Q: What surface of the target does this antibody Fv cover? The target is a bacterial ubiquinol-cytochrome C reductase iron-sulfur subunit.

Target: MGLKTVVYFLPRPPKKVFVKAEELPPAGTLKVKEEFFMVRPSDGHLRILSRRCPHLGCTVNYSSGEDLFICPCHQSRFALTGAYLSGPAKKDLVKIKWEKVEGGIILEIPG

Starting design: VH: QVQLVQSGAEVKKPGASVKVSCKASGYFFKAHIINWVRQAPRQGLEWMGMIDPSDGDTRYAQKFKDRVTMTRDTSTSTVYMELSSLRSEDTAVYYCAREEVLSRAVSVPVYWGQGTLVTVSS VL: DIVMTQTPLSLSVTPGQPASISCRSSESLLLSDGGSFLYWYLHKPGQPPQLLIYLASNRFSGVPDRFSGSGSGTDFTLKISRVEAEDVGVYYCMQNKKSPRTFGGGTKVEIK

A: It covers several loops and neighbouring strands, including target Pro26 to Thr29, Ser42 to His45, Leu80, Leu85, Asp92 and Lys95. Numbering runs sequentially along each chain, not by an antibody scheme. Every structure and binding verdict here comes from computation, not experiment.

Q: Does heavy-chain A105M, in CDR-H3, make the antibody bind better?

A: Ala105 rests against target Gly28 and Thr29. No, predicted binding is far worse, and no reliable pose emerges. Methionine is probably too long for a spot so near the target backbone.

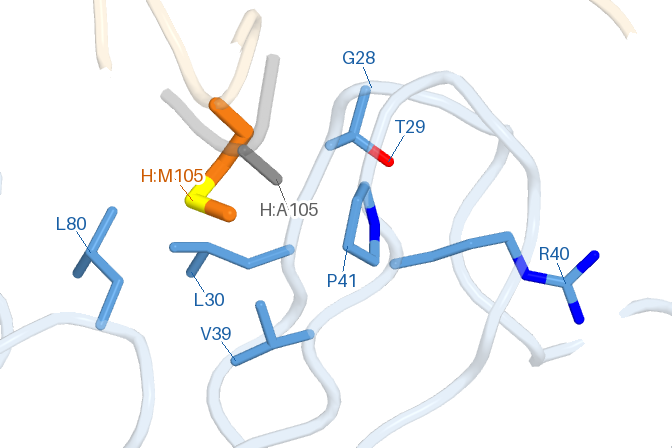
Heavy-chain A105M near target Gly28 and Thr29, with the old side chain gray, the new one orange and target residues blue. Each close-up shows one of several predicted models, with close polar atoms joined by dashes; some don't hold up in repeat predictions, and the text doesn't count them.

Q: What verdict would you give heavy-chain A31I, in CDR-H1?

A: Ala31 grazes target Ala79, Thr81, Ala83 and Leu85. Unfavourable: predicted binding falls sharply. The antibody cannot be placed with confidence, perhaps because a branched side chain lacks room here.

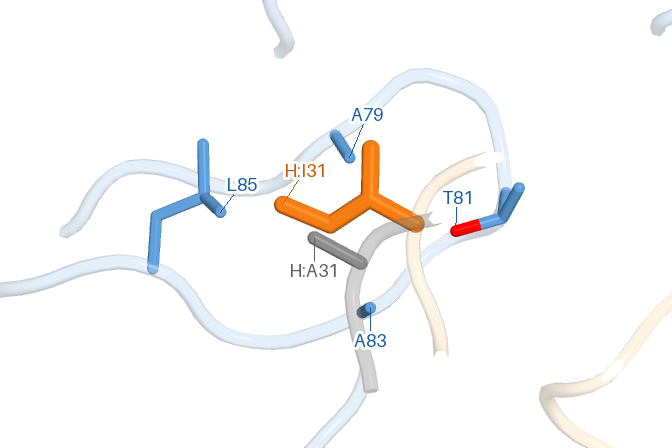
Heavy-chain A31I beside target Ala79, Thr81, Ala83 and Leu85.

Q: Would heavy-chain A31Y tighten or loosen the grip?

A: This replaces the same lightly touching alanine. It is expected to loosen the grip greatly, again without a dependable pose. A large ring plausibly meets the same shortage of space.

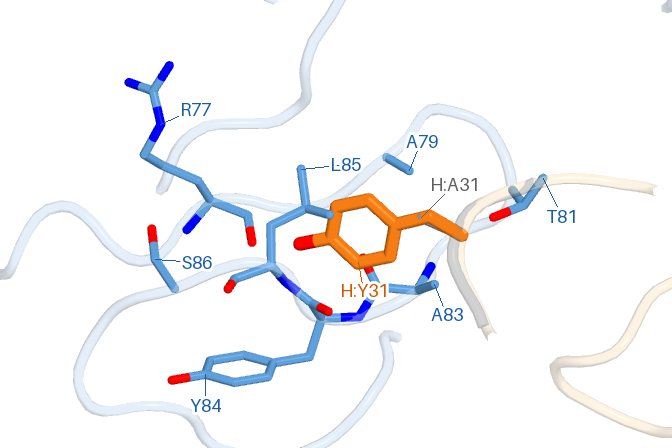
Heavy-chain A31Y, laid onto the earlier design's pose, near target Ala79, Thr81, Ala83 and Leu85.

Q: Good or bad for binding: heavy-chain S54T, in CDR-H2?

A: Ser54 just brushes target Asp92 and Lys95. Very good, by prediction, and this mutant becomes the current lead. Thr54 settles against target Ala83, its extra methyl perhaps filling a small gap. Heavy-chain Lys30 gains a backbone hydrogen bond to target Thr81, and light-chain Phe37 reaches target Gly28, though heavy-chain Asp55 loses its packing against target Lys95.

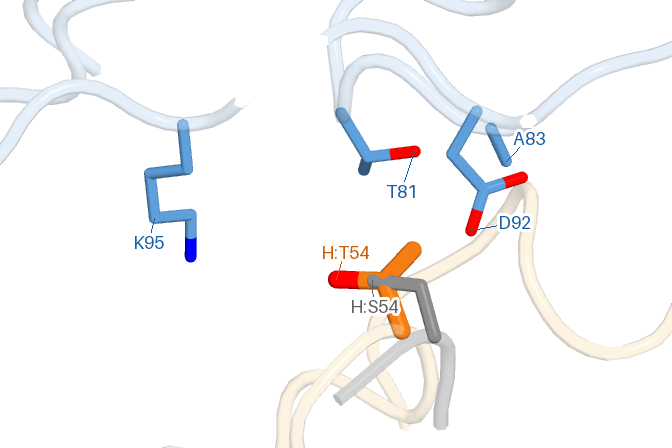
Heavy-chain S54T among target Thr81, Ala83, Asp92 and Lys95.

Q: How does light-chain S99I, in CDR-L3, alter recognition?

A: Ser99 hardly reaches target Asp43. Predicted recognition is about the same, so serine stays. Isoleucine leans on Asp43, and heavy-chain Arg104 adds a backbone hydrogen bond to target Asp67, but these contacts bring no evident benefit.

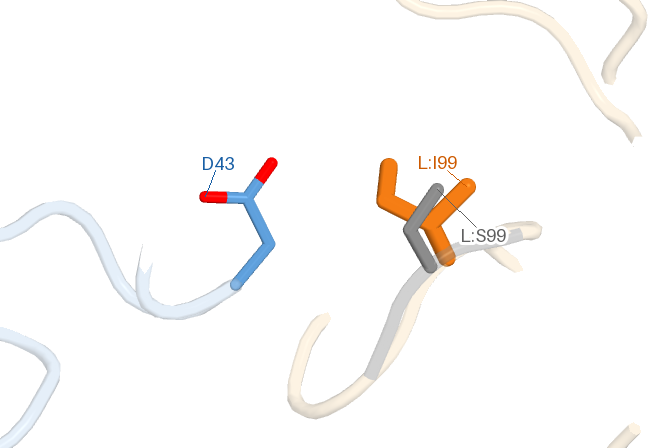
Light-chain S99I beside target Asp43.

Q: Does heavy-chain K30M improve complementarity?

A: Lys30, in CDR-H1, has a salt bridge with target Asp92 and that backbone bond to Thr81. No, modelled binding worsens greatly. With no trustworthy pose, it is unclear whether the lost charge or the new hydrophobic side chain is responsible.

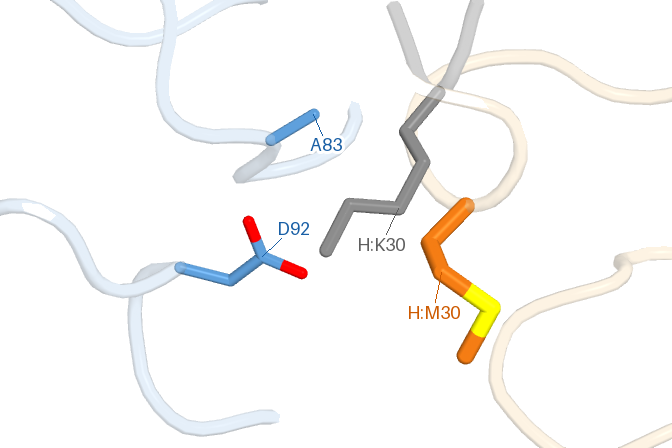
Heavy-chain K30M near target Ala83 and Asp92.

Q: Do heavy-chain A31K and D55F together make it bind better?

A: Ala31 skims the patch around target Ala79, while Asp55 in CDR-H2 pairs with target Lys95. No, predicted binding is much weaker. Lys31 contacts target Ala79 and Leu85, and Phe55 lies against target Leu49 and Lys95. Heavy-chain Asp52 switches its salt bridge from target Lys95 to Arg47, and heavy-chain Val101 leaves target Asp67 and Leu80. Crowding, lost charge pairing or both could be at work.

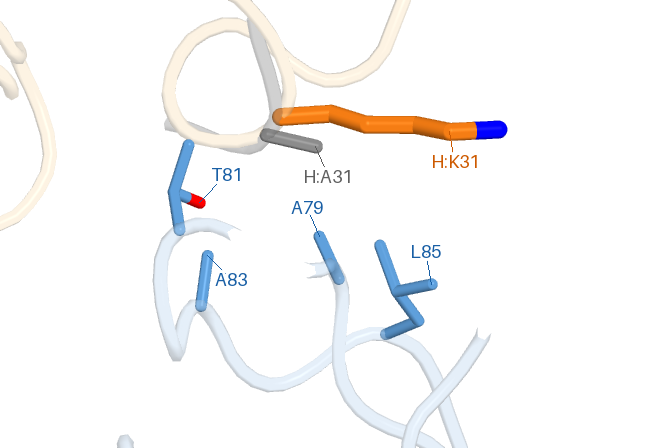
Heavy-chain A31K beside target Ala79, Thr81, Ala83 and Leu85.

Q: What is your verdict on light-chain L31A, in CDR-L1?

A: Leu31 makes only glancing contact with target Ala27. Favourable: predicted binding rises, and the change joins the current lead. The alanine has no stable target contact. Heavy-chain Thr54 now meets target Asp92, while heavy-chain Lys30 loses its bond to target Thr81. These shifts do not clearly explain the gain.

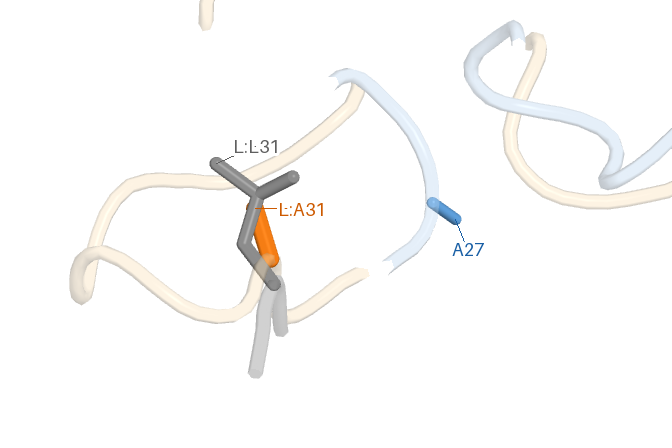
Light-chain L31A beside target Ala27.

Q: Would heavy-chain K30N with D57Q tighten or loosen the grip?

A: Lys30 pairs with target Asp92, and Asp57 in CDR-H2 hydrogen-bonds to target His45. Neither, the prediction suggests, so the current lead stands. Asn30 trades the salt bridge for a backbone hydrogen bond to target Thr81, while Gln57 keeps the His45 bond and adds packing. Heavy-chain Thr54 leaves target Asp92 and hydrogen-bonds to Lys95. The salt bridge seems replaceable, at least in this combination.

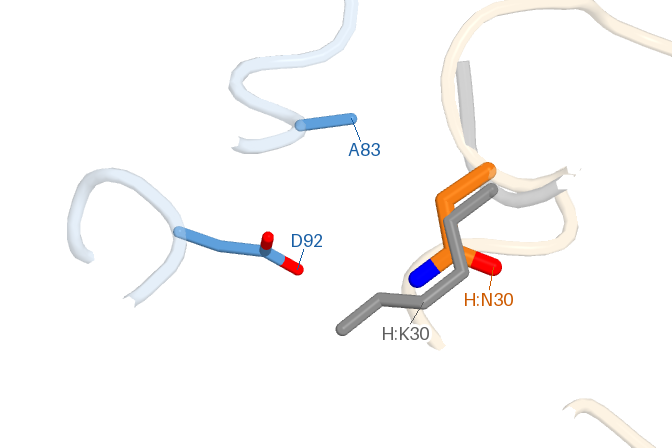
Heavy-chain K30N near target Ala83 and Asp92.

Q: Good or bad: heavy-chain I33W plus R104Y?

A: Ile33 in CDR-H1 grazes target Arg47 and Thr81, and Arg104 in CDR-H3 hydrogen-bonds to the backbone of target Leu30. Bad, by a wide predicted margin. Trp33 still makes little contact, while Tyr104 keeps the bond and presses on target Thr29, Leu30 and Tyr62. Heavy-chain Ala105 loses a backbone hydrogen bond with target Gly28, so either ring may be displacing CDR-H3.

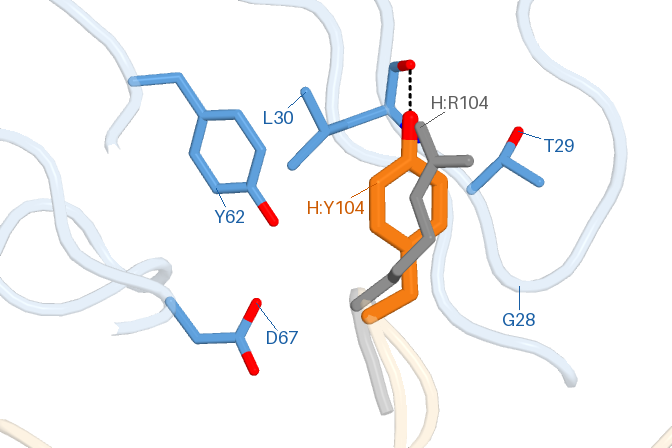
Heavy-chain R104Y near target Thr29, Leu30 and Tyr62.

Q: How do heavy-chain R59S and A105N alter recognition?

A: Arg59 in CDR-H2 forms a salt bridge with target Asp43 and both hydrogen-bonds to and lies against His45. Ala105 hugs target Gly28 and Thr29, bonding backbone to backbone with the glycine. Predicted recognition worsens severely, leaving no credible pose. Bulk at 105 may again be the trouble, but so may losing the arginine.

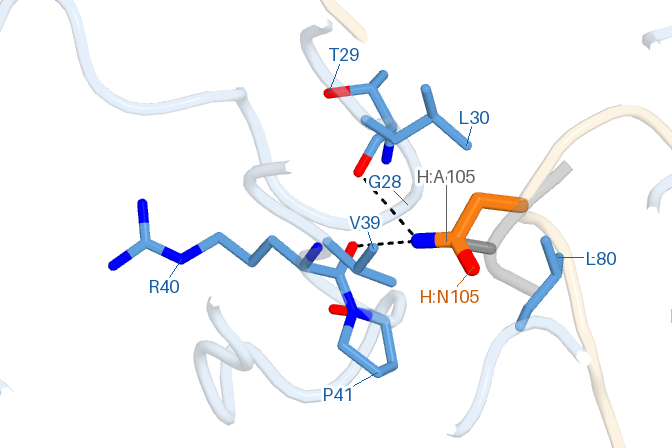
Heavy-chain A105N near target Gly28, Thr29 and Val39.

Q: Do heavy-chain F28T and light-chain S99I improve complementarity?

A: Phe28 in CDR-H1 sits on target Leu85, and Ser99 brushes target Asp43. Yes, predicted binding improves, and both enter the current lead. Thr28 retains the Leu85 contact and Ile99 packs against Asp43, while heavy-chain Thr54 lets go of target Asp92. S99I alone is neutral in an earlier background, hinting that F28T or the pairing matters, though the contacts do not show why.

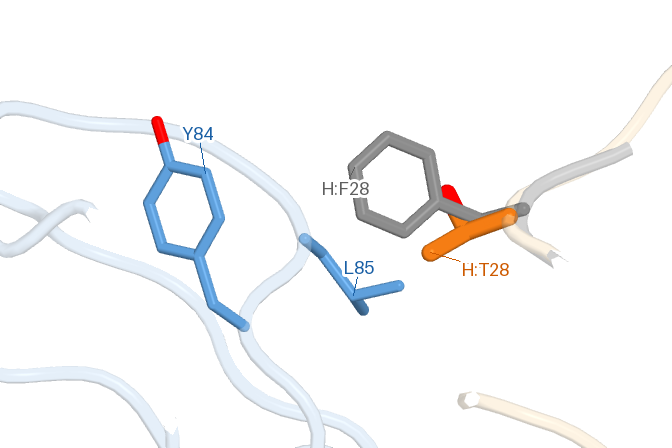
Heavy-chain F28T beside target Tyr84 and Leu85.

Q: Does heavy-chain R104T make it bind better?

A: In the current lead, Arg104 makes a backbone hydrogen bond to target Asp67. No, computed binding stays about level, and arginine remains. Threonine nestles against target Thr29 and Leu30, possibly an even exchange.

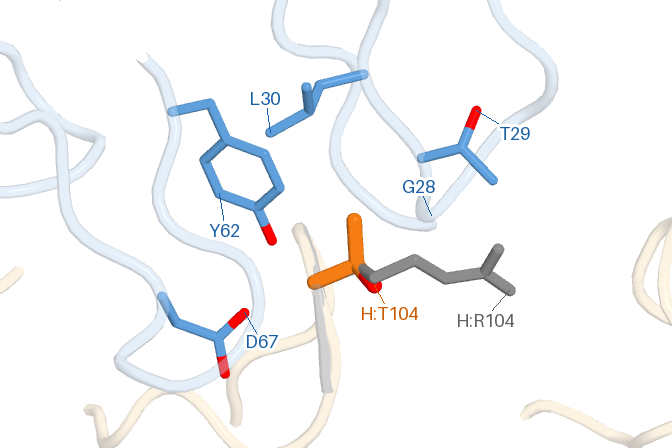
Heavy-chain R104T near target Thr29, Leu30 and Asp67.

Q: What verdict does light-chain F37Y get?

A: Phe37 in CDR-L1 lies across target Ala27, Gly28 and Ser42. Unfavourable: predicted binding drops steeply. Tyrosine hydrogen-bonds to the Ala27 backbone and still touches Ser42, but no longer packs against Ala27 or Gly28. Accommodating the hydroxyl probably shifts the ring.

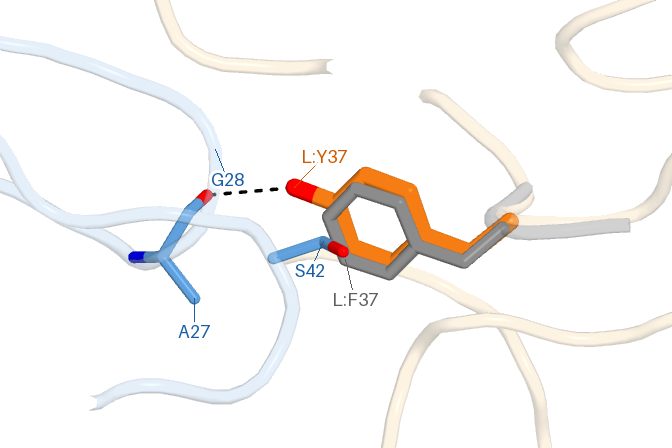
Light-chain F37Y beside target Ala27, Gly28 and Ser42.

Q: Would light-chain F37L with K97N tighten or loosen the grip?

A: Phe37 covers that same patch, while Lys97 in CDR-L3 skims target Ser42 and Asp43. The pair is predicted to loosen it greatly. Leu37 reaches only target Ala27, and light-chain Asn97 and Ile99 gain backbone bonds with target Asp43. Heavy-chain Arg59 loses its Asp43 salt bridge, and heavy-chain Ala105 loses its bond and packing with target Gly28. Leucine may cover too little surface, though K97N could share the blame.

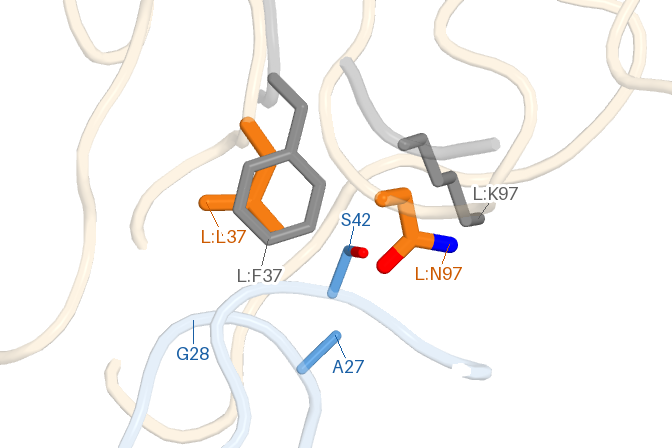
Light-chain F37L and K97N with target Ala27, Gly28 and Ser42.

Q: Which design comes out best overall?

A: The one carrying heavy-chain F28T and S54T with light-chain L31A and S99I. It is predicted to bind far better than the start, with a confidently modelled interface.

Its sequence is: VH: QVQLVQSGAEVKKPGASVKVSCKASGYTFKAHIINWVRQAPRQGLEWMGMIDPTDGDTRYAQKFKDRVTMTRDTSTSTVYMELSSLRSEDTAVYYCAREEVLSRAVSVPVYWGQGTLVTVSS VL: DIVMTQTPLSLSVTPGQPASISCRSSESLLASDGGSFLYWYLHKPGQPPQLLIYLASNRFSGVPDRFSGSGSGTDFTLKISRVEAEDVGVYYCMQNKKIPRTFGGGTKVEIK

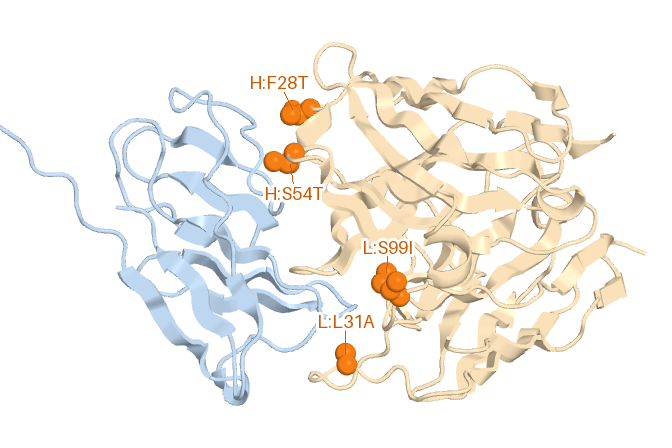
The whole final complex, with the target pale blue, the binder pale orange and side chains that differ from the start as orange spheres.

Q: What does this target want from a binder?

A: The predictions favour matched charges: heavy-chain Asp52 and Asp55 against target Lys95, and heavy-chain Arg59 against target Asp43 and His45. Heavy-chain Lys30 pairs with target Asp92, although asparagine serves alongside D57Q.

They also favour a close fit around target Gly28, supplied by small heavy-chain Ala105, its neighbour Val106 and the plain aromatic ring of light-chain Phe37. Heavy-chain Val101 covers target Asp67 and Leu80, while light-chain Ser32, Asn96 and Ile99 meet target Pro26, Ser42 and Asp43 respectively. Compact side chains do well elsewhere: threonine at heavy-chain 54 gives the clearest predicted gain, threonine suffices at heavy-chain 28, and alanine is preferred to leucine at light-chain 31.

The predictions argue against enlarging heavy-chain Ala31 or Ala105, putting methionine at heavy-chain 30, or adding a hydroxyl to light-chain Phe37. Above all, they discourage bulky changes that win new contacts while disturbing the existing fit.